Shaping a nanobody against a DUF3885 protein

A tryptophan on a strand, surrounded by loops rich in aspartate, marks this site on a DUF3885 domain-containing protein from Alphaproteobacteria. All structures and binding effects described here are computed estimates, with no experimental test behind them.

Target, possibly one domain of the protein: MNQFQDLWARFHEGHRPIGYRLRQGGAANWVRFHSLPESKRYAETDEERGIILRRQNALAAELFASDPCWLVQTHWTTPDGVIDVADQNDPFAATRQFNLEPAFAYVDDEDEDDEDPSSWRVHAGVTRWTDRVFDELLADIAEDRAGFTLWMSEATGSVFAPYDGGVDLFLAEAEQVAALKAKYRQWLSSHASGL

Starting nanobody: DVQLVESGGGVVQPGGSLRLSCVASGYSVSEFVTGWYRQAPGKEREKVAHIVNDENKHYADSAKGRFTISRDESKNTVYLQMNSLRPEDTAAYYCRAQRKLNGKKYWGQGTLVTVSS

Predicted complex (target, then binder):
């Protein structure tokens, strides 16, 4: 029995627990915020790294406050279903202290023509968002050094999915999208698509 | 800006050998699972071999015992040593790198191998 698998299916059936897969799959109440001014993707200074962390912590607090949430990482696996740890990089290092456990696995059917489709293992653990507690992990995600990571509210299924250019949010209600867009207007993309 | 450039293809007689090279730029070969795939005229592309790390390699049945995949981190290159070549090995050979971190795939443009007398 896996508590996270059941919870994910309750809120997001038909979607994979990866931020861009939720967006491309049409998950409801999506909004994207950028983490640096002018939609800059990567920080070059400590000041810019501070901006990323301040913006992301502010957005996460809006979704979670101090309520229970799930920290989720989705790992690519070799065709044998193994996560490679032999080449000096530890894919679990940034989340080890948060006690993630294996939850479920799946084979990616996104590329119908691929004779060697990807396999994925989802690890998840319950936690609470406290300001700055996840800064090391957020920094790794922003520098494209961490695998796919998201947080999901236990109560509402709302998702906070940071990536190396910003954060994708998937909210429980449309009113929340409108409120966050108004409050954090300066962090939105100027692109008509919201990307 | 990940790029893969294959080389080492050519025309060889049955029973001969070729060594294919896949030179990577924009990343370290240790960050990826690299494989060789081939497509013969009129056939579907098939996996030939892949390398996860020096202790974890896999070969298709058609390649086992004749082909060896290896990598050289100092040259950022993955090799396919092909021995005892047969006419049915004639194909375009493609290098594919798949990032361990996120599963993203990158393809080279291919190198042609022809085995004929």
């Amino acid at each position: 029995m896996n508590q996270f698998q059941d919870l994910w299916a309750r809120f997001h059936e038909g979607h994979r627990p990866i931020g861009y897969r939720l967006r491309q799959g049409g998950a409801a109440n999506w909004v994207r915020f950028h983490s640096l001014p002018e939609s800059k993707r990567y920080a070059e200074t400590d000041e810019e790294r501070g901006i990323i962390l301040r913006r992301q912590n502010a957005l996460a607090a809006e979704l979670f406050a101090s309520d229970p949430c799930w920290l989720v990482q989705t790992h690519w696996t070799t065709p044998d279903g193994v996560i490679d740890v032999a080449d000096q990089n530890d894919p679990f290092a940034a989340t080890r202290q948060f006690n993630l456990e294996p939850a479920f696995a799946y084979v990616d059917d996104e590329d119908e023509d691929d004779e060697d489709p990807s396999s994925w293992r989802v690890h998840a653990g319950v936690t609470r968002w406290t300001d700055r507690v996840f800064d090391e992990l957020l920094a790794d995600i922003a520098e494209d050094r961490a695998g796919f990571t998201l947080w999901m509210s236990e109560a509402t299924g709302s998702v906070f999915a940071p990536y190396d250019g910003g954060v994708d949010l998937f909210l429980a209600e449309a009113e929340q999208v409108a409120a966050l867009k108004a409050k954090y207007r300066q962090w939105l993309s100027s692109h008509a698509s919201g990307l | 800006d990940v790029q893969l450039v294959e080389s080492g293809g050519g025309v060889v007689q049955p029973g001969g050998s070729l060594r294919l090279s896949c030179v990577a730029s924009g990343y370290s070969v240790s960050e990826f699972v690299t494989g060789w795939y081939r497509q013969a005229p009129g056939k579907e592309r098939e996996k030939v071999a892949h390398i996860v790390n020096d202790e974890n390699k896999h070969y298709a049945d058609s390649a086992k015992g004749r082909f060896t995949i290896s990598r050289d981190e100092s040259k950022n290159t993955v090799y396919l040593q092909m021995n005892s070549l047969r006419p049915e090995d004639t194909a375009a050979y493609y290098c594919r790198a798949q990032r361990k971190l996120n599963g993203k795939k990158y393809w080279g443009q291919g190198t042609l191998v022809t085995v004929s007398s």

Numbering runs sequentially along each chain, without an antibody scheme. The starting nanobody rests Val33 and Gln98 on that tryptophan, the target's Trp76, while several of its arginines and lysines pair with target carboxylates. It serves as the initial lead, and each mutant is made from and compared with the current lead.

What does Thr34→Ile do in CDR1?

Result: The mutant scores above the start and becomes the current lead. Neither side chain holds a contact with the target, so the effect is probably indirect, perhaps through packing within the nanobody. Elsewhere, binder Tyr27 and Asn56 gain hydrogen bonds to target Asp144 and Asp80, respectively, and binder Val33 reaches target Pro79.

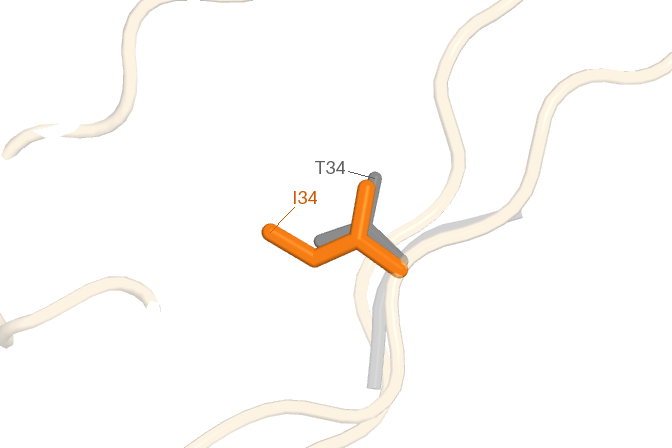
Thr34→Ile, with the old side chain gray and the new one orange; target residues, blue in the close-ups, are too distant to appear here. Here and below, any dashes link polar atoms that lie close in one sampled model; only those that persist from model to model count as bonds in the text.

How does Asn56→Lys + Gly103→Arg + Lys105→Asn fare?

Result: It scores far below the current lead and is dropped. No reliable binding arrangement emerges. In the lead, CDR2's Asn56 hydrogen-bonds to target Asp80, while in CDR3 Gly103 grazes target Trp76, Ser118 and Trp120, and Lys105 pairs with target Asp114. Crowding by arginine or the loss of that salt bridge could be responsible.

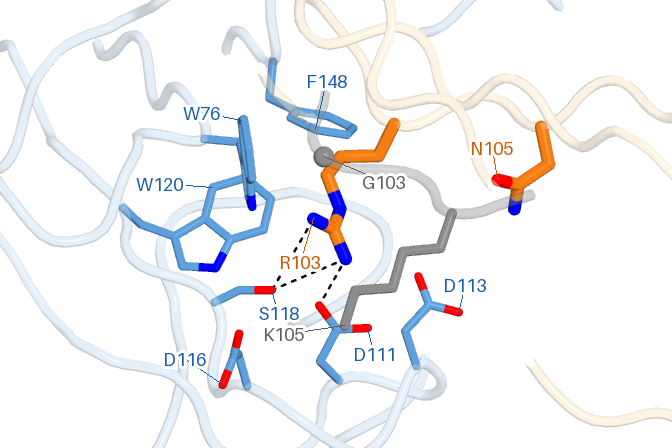
Gly103→Arg and Lys105→Asn, with target residues including Trp76, Asp111, Ser118 and Trp120.

What follows from Asn53→Pro + Asn56→Leu + Leu101→Ile?

Result: A much weaker binder is expected, so the lead stays. Both CDR2 asparagines give up their hydrogen bonds, to target Asp84 and Asp80, which the new side chains cannot supply. In CDR3, Leu101 lay along target Arg145, Ala146 and Gly147, whereas isoleucine meets Pro91 and Arg145. The nanobody shifts, and its His50 and Val52 leave target Pro79 and Thr78. No single replacement can be blamed.

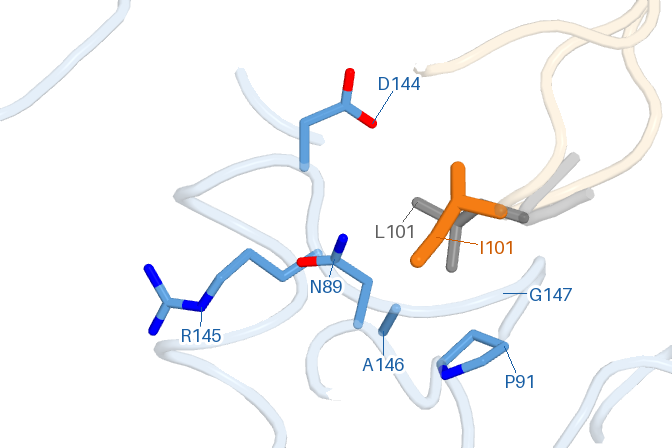
Leu101→Ile, with target Asn89, Pro91 and Asp144 through Gly147.

What happens with Gly103→Ser in CDR3?

Result: The mutant falls far below the current lead and is set aside. Serine presses on target Trp76 and Trp120, which glycine only brushed, but binder Ser30, His50 and Asn53 lose their packing on target Asp87, Pro79 and Ala86. Even a small side chain may push the nanobody out of place, or the loop may need a backbone shape that glycine adopts easily.

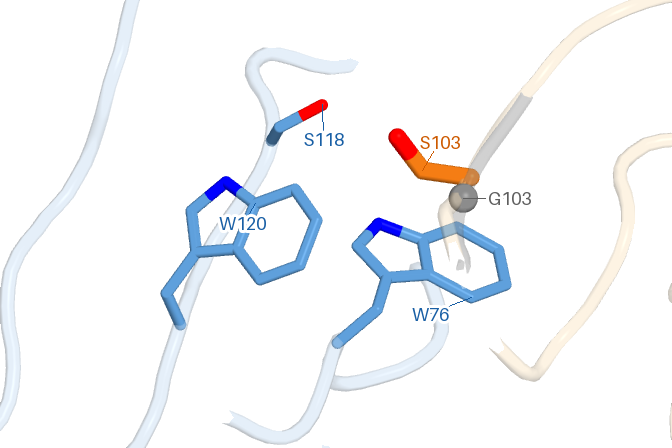
Gly103→Ser beside target Trp76, Ser118 and Trp120.

How does Ser30→Arg + Leu101→Thr + Asn102→Ser compare?

Result: Predicted binding is much weaker, and the lead is unchanged. The mutant has no dependable placement on the target. In the lead, Ser30 touches target Asp87, Leu101 covers target residues 145 to 147, and Asn102 lies against target Phe148. Shortening two neighboring CDR3 side chains may strip away useful packing, though arginine's part is unknown.

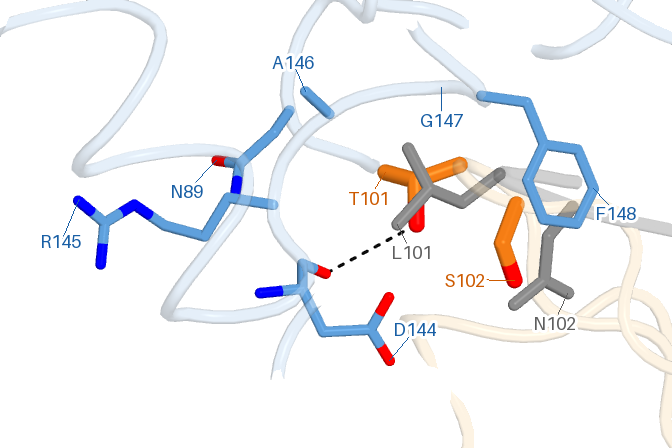
Leu101→Thr and Asn102→Ser, with target Asn89 and Asp144 through Phe148.

What about Asn53→Tyr + Asn102→Ile + Gly103→Val?

Result: This mutant scores far below the current lead and goes no further. The complex is too uncertain for new contacts to be read. The replacements disturb Asn53's hydrogen bond to target Asp84 and Asn102's fit against target Phe148, and put a branched side chain where even serine is poorly tolerated.

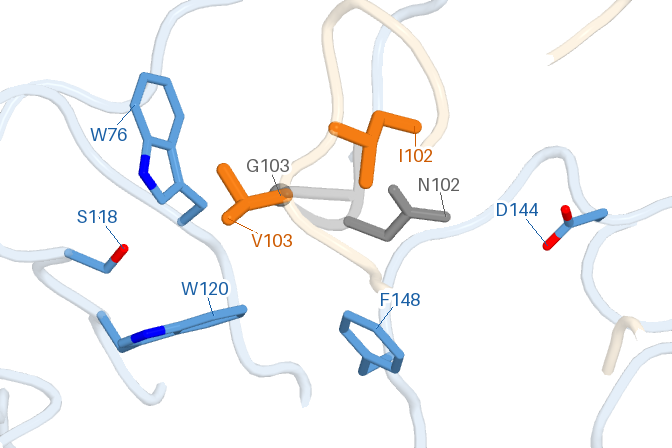
Asn102→Ile and Gly103→Val, with target Trp76, Ser118, Trp120, Asp144 and Phe148.

Where does Arg99→Leu leave the design?

Result: It is expected to be a far weaker binder, and arginine stays. CDR3's Arg99 holds target Asp144 through both a salt bridge and a hydrogen bond to its backbone. Leucine's side chain can form neither, and no convincing complex is found, suggesting that this pairing anchors the loop.

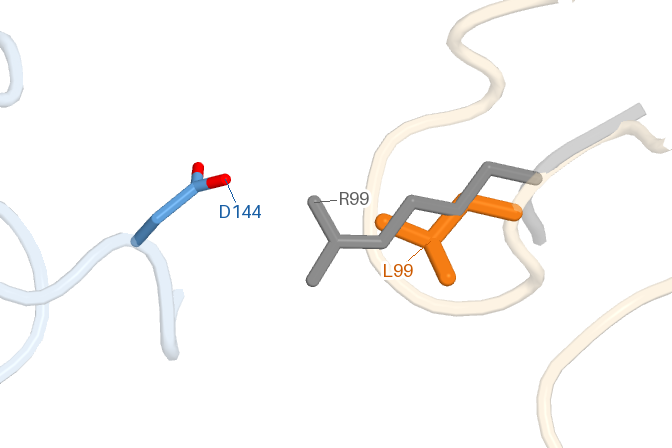
Arg99→Leu next to target Asp144.

What is the effect of Gln98→Thr in CDR3?

Result: The mutant scores above the current lead and takes its place. Threonine keeps the packing on target Trp76 but gives up glutamine's hydrogen bond to target Ser118, and binder Val33 loses touch with target Pro79. The contacts alone do not explain the gain; a compact, branched side chain may suit the indole ring or steady the loop.

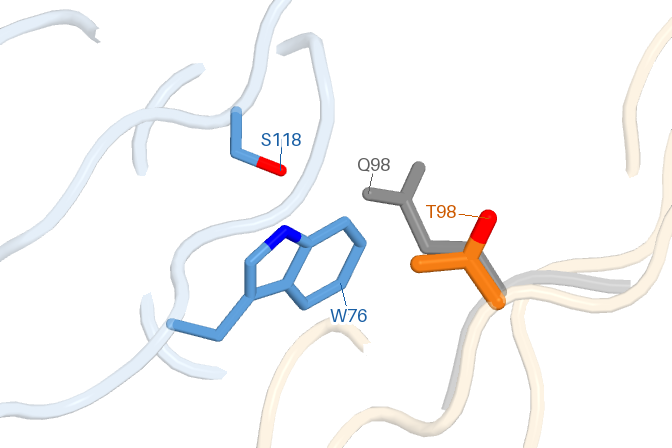
Gln98→Thr, with target Trp76 and Ser118.

How does Ser30→Lys + Glu31→Ser + Thr98→Ile perform?

Result: A stronger binder is expected, and all three replacements carry forward. In CDR1, Lys30 packs on target Asp87 as serine did, without a salt bridge, and position 31 remains out of steady contact. Ile98 stays on target Trp76. A more positive CDR1 may suit the acidic surface, and isoleucine may suit the aromatic ring, but their contributions cannot be separated.

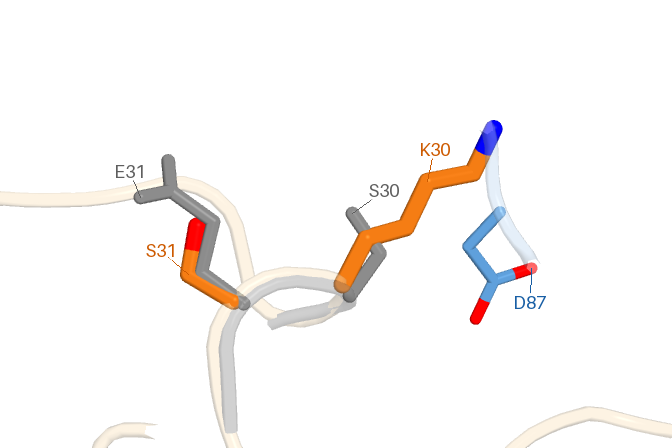
Ser30→Lys and Glu31→Ser near target Asp87.

What comes of Val33→Asn + Lys100→Arg + Gly103→Val?

Result: The mutant lands far below the current lead and is discarded. Its position on the target is unresolved. In the lead, Val33 offers target Trp76 a nonpolar surface, and CDR3's Lys100 bridges target Asp84 and Asp87. Arginine preserves that charge, and with glycine also replaced, this says little about arginine itself.

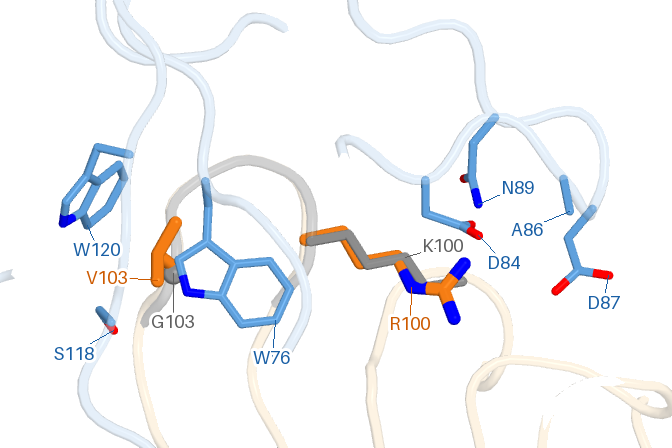
Lys100→Arg and Gly103→Val laid onto the earlier design's pose, with target residues including Trp76, Asp84, Asp87 and Trp120.

What does Lys30→His + Arg96→Tyr + Arg99→Tyr bring?

Result: Much weaker binding is predicted, so the lead holds. No trustworthy complex forms in the model. Three positive side chains disappear: Lys30 beside target Asp87, and CDR3's Arg96 and Arg99, which pair with target Asp114 and Asp144. Losing Arg99 might suffice, judging by the leucine mutant.

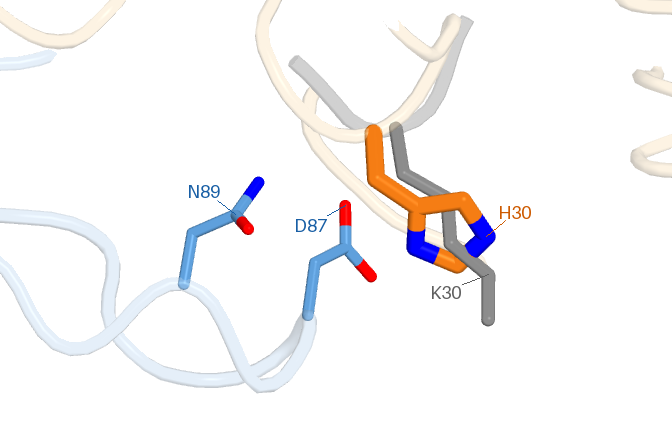
Lys30→His, with target Asp87 and Asn89.

How does Leu101→Phe turn out?

Result: It scores far below the current lead, and leucine is retained. Phenylalanine still touches target Ala146 and Gly147 but trades Arg145 for Asp144. Binder Arg99 loses its hydrogen bond to the backbone of that aspartate, and binder Asn53 leaves target Ala86. The larger ring appears to disturb the neighboring anchor.

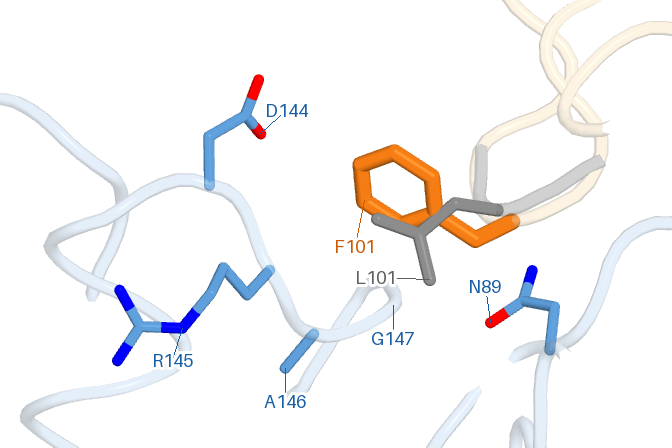
Leu101→Phe, with target Asn89 and Asp144 through Gly147.

What happens with Asn53→Phe + Leu101→Gln + Lys105→Tyr?

Result: The mutant is expected to be a far weaker binder and is not kept. It finds no well-defined position. Binder Asn53's hydrogen bond to target Asp84 and binder Lys105's salt bridges to target Asp111 and Asp114 are sacrificed, while position 101 turns polar. Any of these could contribute.

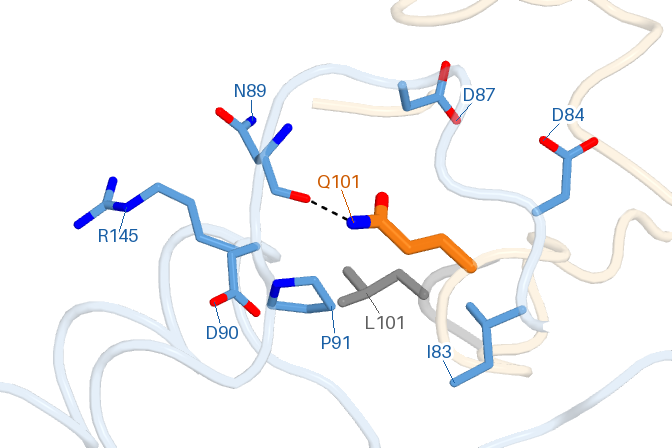
Leu101→Gln, with target residues including Asp84, Asp87, Asn89, Pro91 and Arg145.

How does Asn102→Asp compare?

Result: It scores below the current lead, which stands. Aspartate has nearly the shape of asparagine and still rests on target Phe148, but it brings a negative charge close to target Asp144. Repulsion is the likely cost.

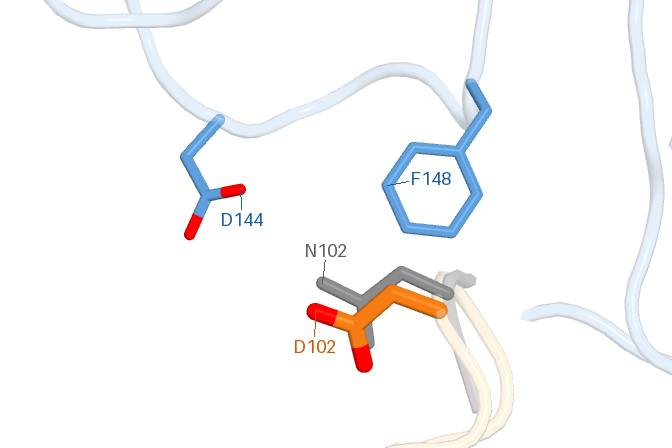
Asn102→Asp, with target Asp144 and Phe148.

What does Gly103→Asn do?

Result: A much weaker binder is expected, and glycine remains. Asparagine packs on target Trp76 and Trp120 and hydrogen-bonds to Ser118, while binder Val33 gains contact with target Thr78 and Pro79. However, framework Lys47 loses its backbone hydrogen bond to target Glu115, framework Arg71 its salt bridge to target Asp87, and binder Asn53 its packing on target Ala86. As with serine, closer contact here seems to unsettle the wider interface.

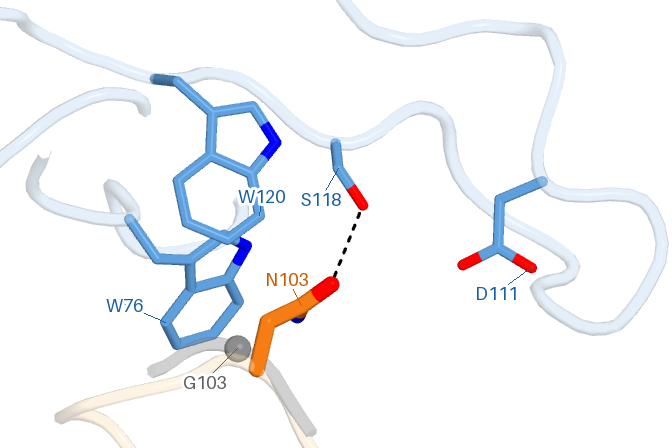
Gly103→Asn, with target Trp76, Asp111, Ser118 and Trp120.

The best design carries Ser30→Lys + Glu31→Ser + Thr34→Ile + Gln98→Ile. It scores far above the start, and its interface is predicted with confidence.

Final nanobody: DVQLVESGGGVVQPGGSLRLSCVASGYSVKSFVIGWYRQAPGKEREKVAHIVNDENKHYADSAKGRFTISRDESKNTVYLQMNSLRPEDTAAYYCRAIRKLNGKKYWGQGTLVTVSS

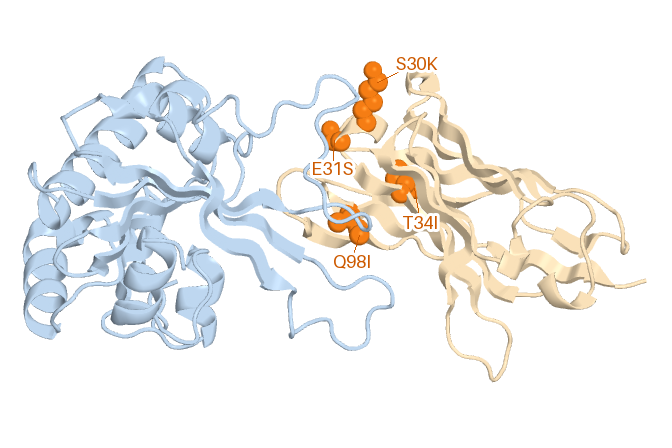
The final complex, with the target pale blue, the binder pale orange and the side chains that differ from the start as orange spheres.

For this target, the predictions favor positive side chains facing the acidic loops. The clearest case is binder Arg99 on target Asp144. Binder Lys100 and Arg71 also pair with target Asp87, Lys100 with Asp84, Arg96 and Lys105 with Asp114, and Lys47 with Asp116, although none of these is tested alone. The same caution applies to the CDR2 hydrogen bonds from Asn53 and Asn56 to target Asp84 and Asp80.

Against target Trp76, the models favor a compact, branched residue at binder position 98, threonine or, in combination with the CDR1 changes, isoleucine, alongside Val33. Behind the interface they prefer isoleucine at binder position 34. Along target residues 145 to 148, they favor binder Leu101 followed by a neutral Asn102, with glycine at 103 beside the two target tryptophans. They argue against removing Arg99, an aromatic ring at 101, a negative charge at 102 and every side chain tried at 103.